# Designing a minibinder against a bacterial Pleckstrin homology domain-containing protein

Target sequence: MRNKLSIENNNLIVEPQGLDKLWSLKNKLVIPLNHIAGATLDNTILFDKKGLRSPGTAALGYYAGSFHYNNEINFYNAKKGSDIIVIQLKGEHYNRLVLSVDNPHEWVDKINNL

Starting binder: NLQEFYNRLKEIAEEHKDDIREQLDALYAELLEFDENEGFAGYPGLKQFIEIAKEFKEEDDNLDEEESEEIIKILFYQVEDALQ

Modelled complex:
Amino acid sequence: MRNKLSIENNNLIVEPQGLDKLWSLKNKLVIPLNHIAGATLDNTILFDKKGLRSPGTAALGYYAGSFHYNNEINFYNAKKGSDIIVIQLKGEHYNRLVLSVDNPHEWVDKINNL
Amino acid sequence: NLQEFYNRLKEIAEEHKDDIREQLDALYAELLEFDENEGFAGYPGLKQFIEIAKEFKEEDDNLDEEESEEIIKILFYQVEDALQ
Repeated sequence: MRNKLSIENNNLIVEPQGLDKLWSLKNKLVIPLNHIAGATLDNTILFDKKGLRSPGTAALGYYAGSFHYNNEINFYNAKKGSDIIVIQLKGEHYNRLVLSVDNPHEWVDKINNL
Repeated sequence: NLQEFYNRLKEIAEEHKDDIREQLDALYAELLEFDENEGFAGYPGLKQFIEIAKEFKEEDDNLDEEESEEIIKILFYQVEDALQ
């Protein structure tokens, strides 16, 4: 498990696990639920352009941290070959979260039915 | 300056090449000293790294060799990225 997801007090909590905190440079993200536009399962997203690292890691199919592209900042903590969800945000510093998660269908359904 | 800091980290890593836990401790001490004396304000990746590393150090003094080696790799990745 790369990212632990939970919902607490009307917030989505995204917590990179173990040393992923150091790779992604985040202990956790706290996103108000009303700032979430939706979620999708997209196992091919890591083949798309990601922009400039700011700061971030890109090695061996693993992408972690902040990436700038087209005036948007996106957060990654995801590895090629895993189950990846994309969470679209609104009114936040990050435009999208790209995360390897366990139980991706459950989380996509849960987030889209908020 | 950051280049001199990087060179010092490499010297420390060579000095402690036979004990990865001691190597991490020595590198961490140098990191704290540089942060105190010069700071990492112009290097946001290194600034975030040290903030998170402090929390790891406060929570767990029992890092094993594999964990210590990975943290050292992350540190050098961040310093090298900041130098380019």

All structures and binding changes here are a computational model's predictions, not measurements.

## Design 1: Y77Q/Q78I

Binder Y77 touches target T57 and hydrogen-bonds to R53 and the A58 backbone, while binder Q78 rests against target L25. Should we expect Y77Q/Q78I to change binding?

Prediction: Yes, much for the worse. No reliable pose emerges. Glutamine may lack tyrosine's reach, but either substitution could be responsible.

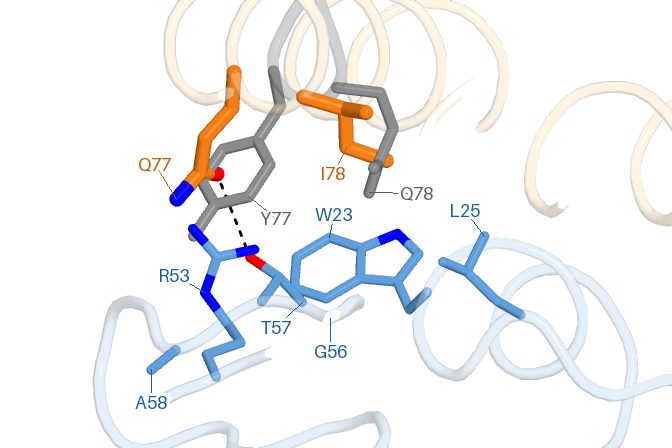
Y77Q/Q78I near target W23, L25, R53, T57 and A58, with old side chains gray, new ones orange and target residues blue. Throughout, dashed lines are the polar contacts of just the one model drawn; some don't hold up in repeat predictions, and the text doesn't count them.

## Design 2: F49Q/E70Q

Binder F49 lies against target L22 and L25. Binder E70 touches target L19 and hydrogen-bonds to W23. What is the predicted verdict on F49Q/E70Q?

Prediction: Unfavorable, with far weaker binding and an uncertain pose. A polar amide probably suits the two leucines poorly, though E70Q may contribute.

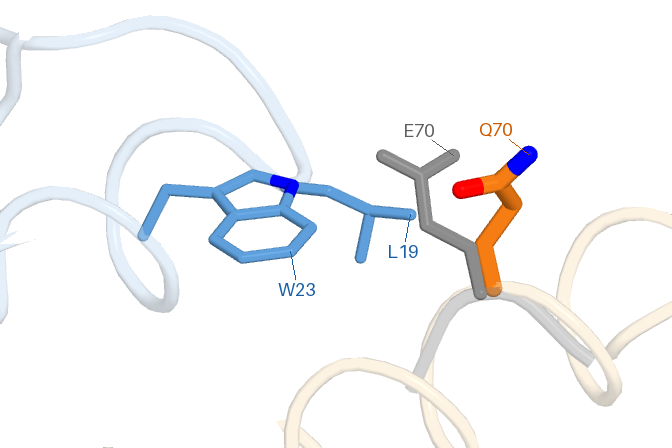
E70Q laid onto the earlier pose, near target L19 and W23.

## Design 3: E55Q/I74Q

Binder E55 hydrogen-bonds to target N27, and binder I74 nestles against target L22 and W23. Does E55Q/I74Q hold the modelled target more firmly than the incumbent, the best design so far?

Prediction: No, far less firmly, and its placement is unclear. Glutamine can still hydrogen-bond at 55, so lost hydrophobic contact at 74 seems the likelier cause.

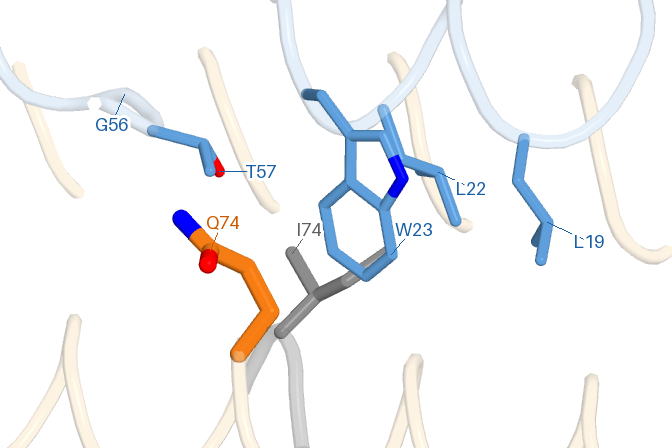
I74Q near target L19, L22 and W23.

## Design 4: E55D/Q84H

Binder E55 bonds to target N27, while the binder's terminal Q84 makes no steady contact. What would you expect E55D/Q84H to do to binding?

Prediction: Probably nothing, so the incumbent stays. The shorter aspartate still hydrogen-bonds to N27, and H84 remains uninvolved.

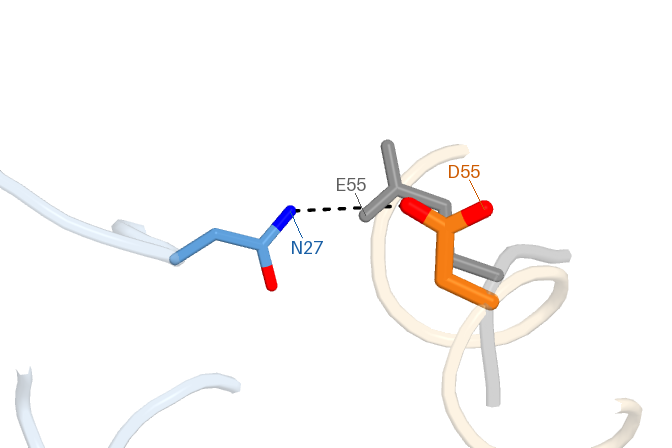
E55D beside target N27.

## Design 5: I74T/Y77F

Binder I74 meets target L22 and W23, and binder Y77 meets target R53, T57 and A58. What does I74T/Y77F do to predicted binding?

Prediction: It weakens binding sharply, leaving no dependable pose. Threonine offers less hydrophobic surface and phenylalanine lacks the hydrogen-bonding hydroxyl. Either loss might matter.

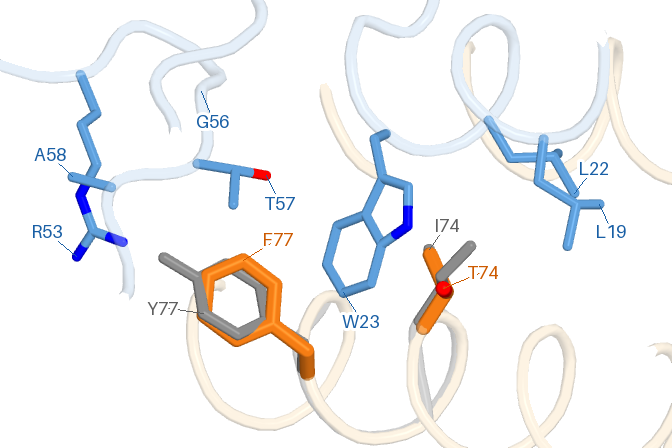
I74T/Y77F laid onto the earlier pose, near target L22, W23, R53, T57 and A58.

## Design 6: F49V/F56Y

Binder F49 contacts target L22 and L25, while binder F56 covers target G18, L19 and K21. Is F49V/F56Y likely to harm binding?

Prediction: Yes, severely, and the model cannot settle on a pose. Valine may leave a gap, or tyrosine's hydroxyl may fit poorly.

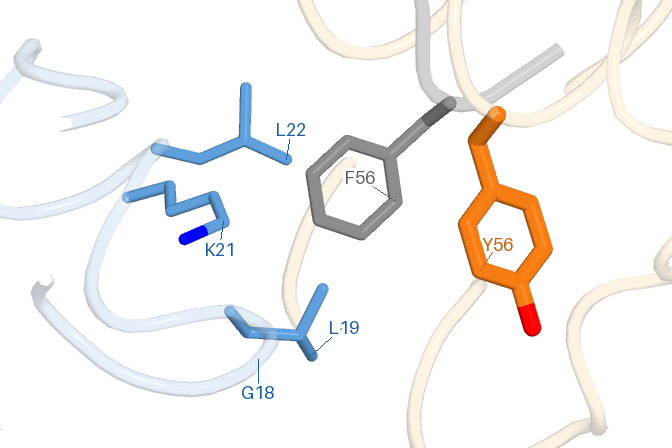
F56Y laid onto the earlier pose, near target G18, L19, K21 and L22.

## Design 7: F56Y/Q78G

Binder F56 sits against target G18, L19 and K21, and binder Q78 against target L25. Should we expect F56Y/Q78G to leave binding intact?

Prediction: No, it becomes much worse, with no trustworthy pose. F56Y is again a suspect, but glycine also removes a side chain and can destabilize a helix.

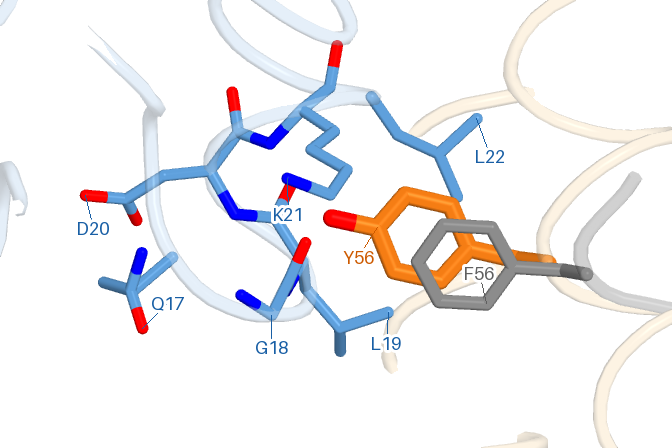
F56Y laid onto the earlier pose, near target G18, L19, K21 and L22.

## Design 8: E55D/F56M

These neighbors on binder helix 3 reach target N27 (from E55) and G18, L19 and K21 (from F56). What is the predicted verdict on E55D/F56M?

Prediction: Favorable, with stronger binding, and both substitutions enter the incumbent. M56 settles against target L19 and L22, D55 only grazes N27, and binder K73 gains contact with target W23. Since E55D appeared in a neutral pair earlier, flexible methionine fitting the leucines is the likelier explanation.

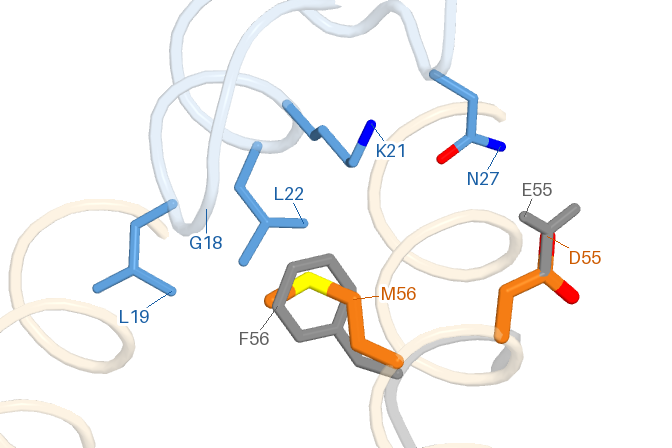
E55D/F56M near target G18, L19, K21, L22 and N27.

## Design 9: K73F

Binder K73 now leans on target W23. Does K73F hold the modelled target more firmly?

Prediction: No, far less firmly, and the pose becomes doubtful. A rigid ring may not fit where flexible lysine does.

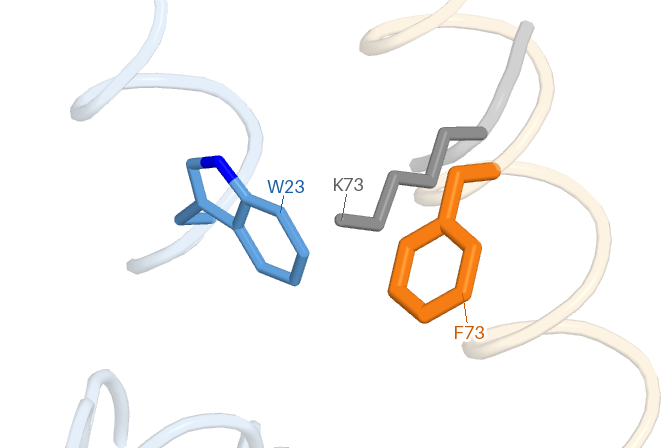
K73F beside target W23.

## Design 10: F49L

Binder F49 presses against target L22 and L25. What would you expect F49L to do to binding?

Prediction: Probably weaken it greatly, with no clear pose. Leucine is also hydrophobic, so this site seems to need phenylalanine's particular shape.

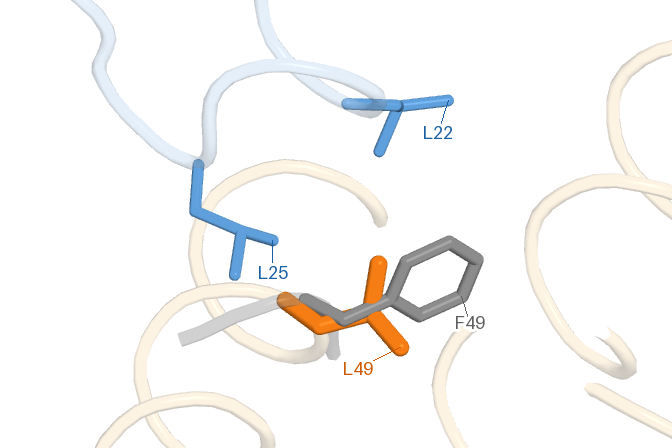
F49L near target L22 and L25.

## Design 11: E67L/Y77K

Binder E67 skims target L19. Binder Y77 now touches target W23 and T57 and hydrogen-bonds to R53. What does E67L/Y77K do to predicted binding?

Prediction: It weakens binding drastically, and the pose is unresolved. Lysine gives up the ring and may repel R53, although E67L cannot be cleared.

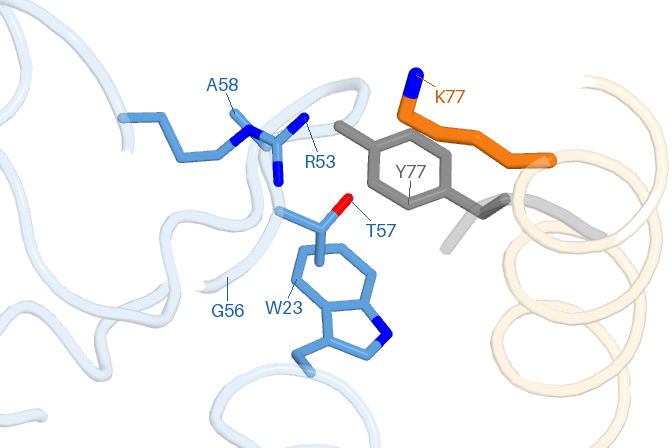
Y77K near target W23, R53, T57 and A58.

## Design 12: E67I

Binder E67, on helix 4, makes only glancing contact with target L19. Is E67I likely to harm binding?

Prediction: No, it is likely beneficial, and it joins the incumbent. I67 rests against L19, while binder K73 loses its contact with target W23. A hydrocarbon probably suits this leucine better than a charged carboxylate does.

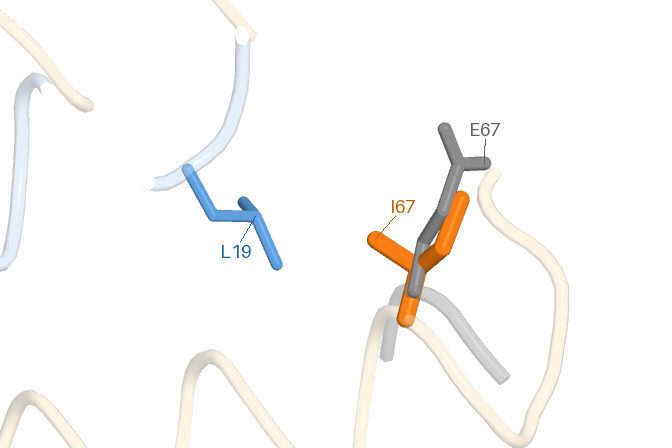
E67I beside target L19.

## Design 13: A53L/Q78H

Binder A53 brushes target L22. Binder Q78 touches target L25 and now hydrogen-bonds to the L22 and W23 backbone. Should we expect A53L/Q78H to change binding?

Prediction: Yes, for the better, and both substitutions are kept. Binder L53 still only brushes L22, H78 preserves glutamine's contacts, and binder Y77 regains its hydrogen bond to the target A58 backbone. That bond may help, but neither substitution can be credited alone.

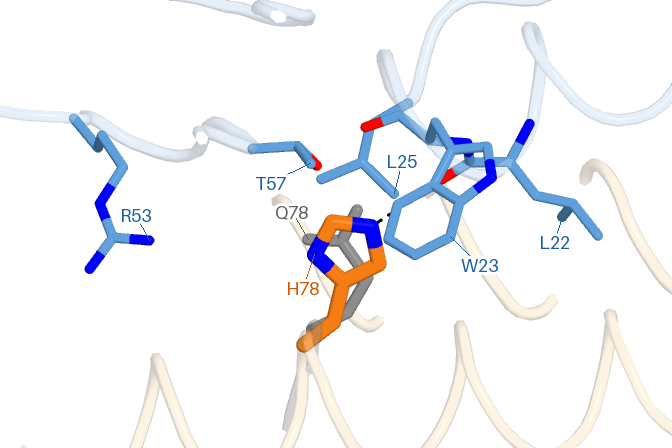
Q78H near target L22, W23 and L25.

## Design 14: F49W

Binder F49 still contacts target L22 and L25. What is the predicted verdict on F49W?

Prediction: Unfavorable, with far weaker binding and no convincing pose. Both smaller and larger side chains fare badly here, suggesting a snug fit around phenylalanine.

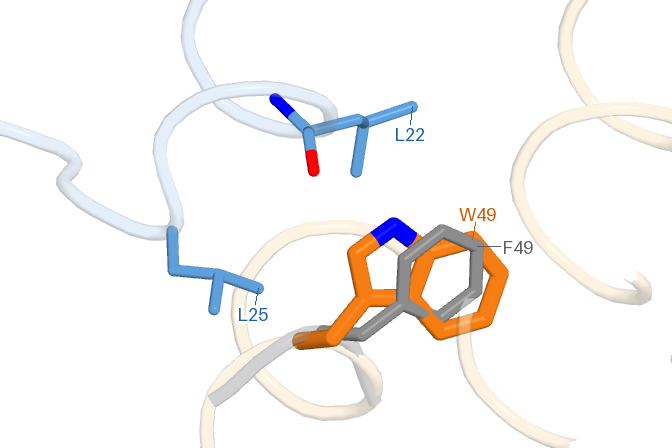
F49W near target L22 and L25.

## Design 15: L53M/I74M

Binder L53 lightly touches target L22, and binder I74 sits against target L22 and W23. Does L53M/I74M hold the modelled target more firmly?

Prediction: No, far less firmly, and its placement is uncertain. Both positions stay hydrophobic, which points to shape, perhaps the loss of isoleucine's branch, though L53M may share the blame.

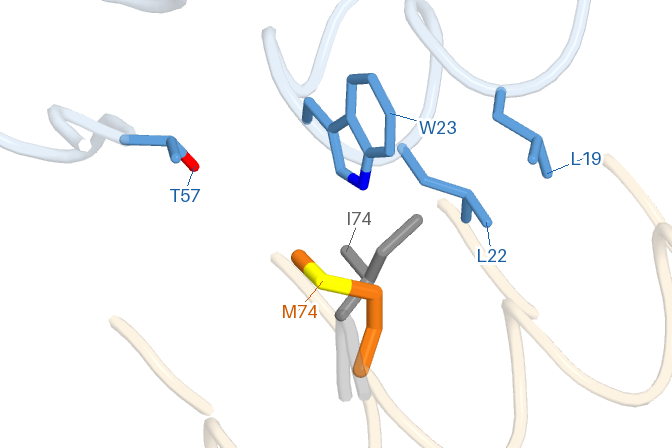
I74M near target L19, L22 and W23.

## Design 16: E70Y

Binder E70 lies alongside target L19. What would you expect E70Y to do to binding?

Prediction: Probably weaken it greatly, without a reliable pose. Both replacements tried here remove the negative charge, which may matter, but contact with a leucine does not explain why.

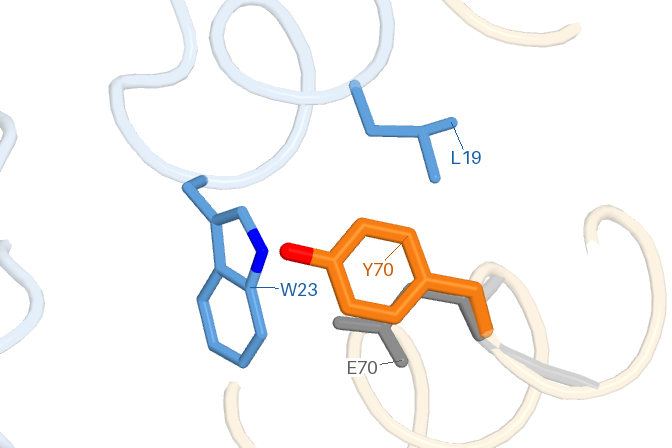
E70Y laid onto the earlier pose, near target L19 and W23.

## Design 17: I74Y

Binder I74 tucks against target L22 and W23. What does I74Y do to predicted binding?

Prediction: It weakens binding sharply, leaving the pose undetermined. Together with the glutamine, threonine and methionine designs, this suggests a site fitted to isoleucine's size and shape.

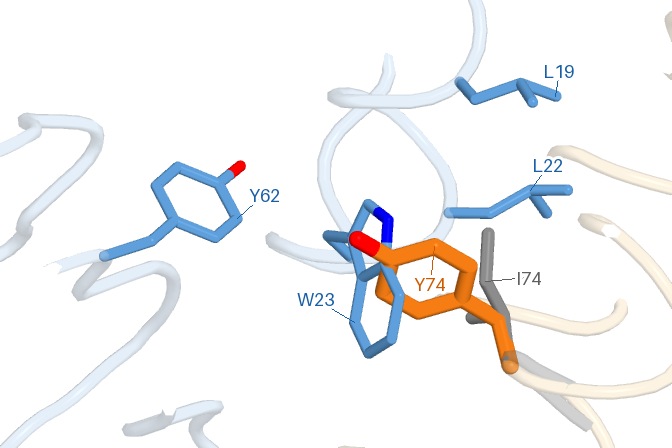
I74Y laid onto the earlier pose, near target L19, L22, W23 and Y62.

## What this target wants

The best is design 13, carrying A53L/E55D/F56M/E67I/Q78H. It has a confidently modelled interface and is predicted to bind far better than the starting binder.

Final sequence: NLQEFYNRLKEIAEEHKDDIREQLDALYAELLEFDENEGFAGYPGLKQFIEILKDMKEEDDNLDEEISEEIIKILFYHVEDALQ

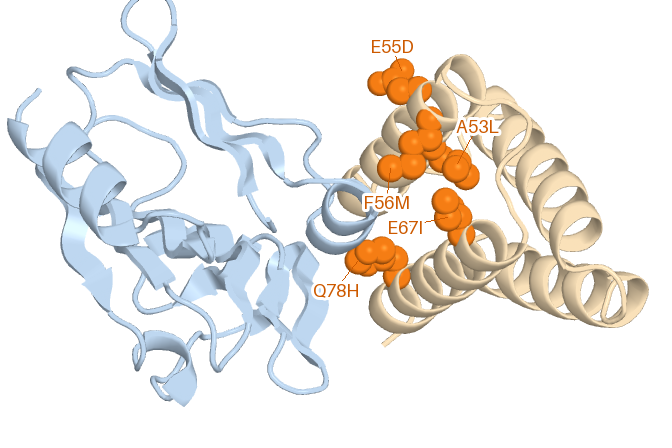
The final complex, with the target pale blue, the binder pale orange and side chains that differ from the start as orange spheres.

The predictions favor close hydrophobic cover of target L19, L22, W23 and L25 by binder helices 3 and 4. In the binder, that means phenylalanine at 49, isoleucine at 74, flexible methionine at 56 and isoleucine at 67. Binder Q48, I52 and I71 also touch this patch, though no design varies them.

Polar contacts complete the modelled interface. Binder Y77 hydrogen-bonds to target R53 and the A58 backbone, H78 bonds to the target L22 and W23 backbone, and the untested D81 forms a salt bridge with R53. Binder position 55 accepts either acidic residue.

The predictions argue against resizing binder F49 or I74 and against aromatic rings at 70 or 73. Replacing Y77, or placing tyrosine at 56, also looks risky, though those substitutions appear only in pairs.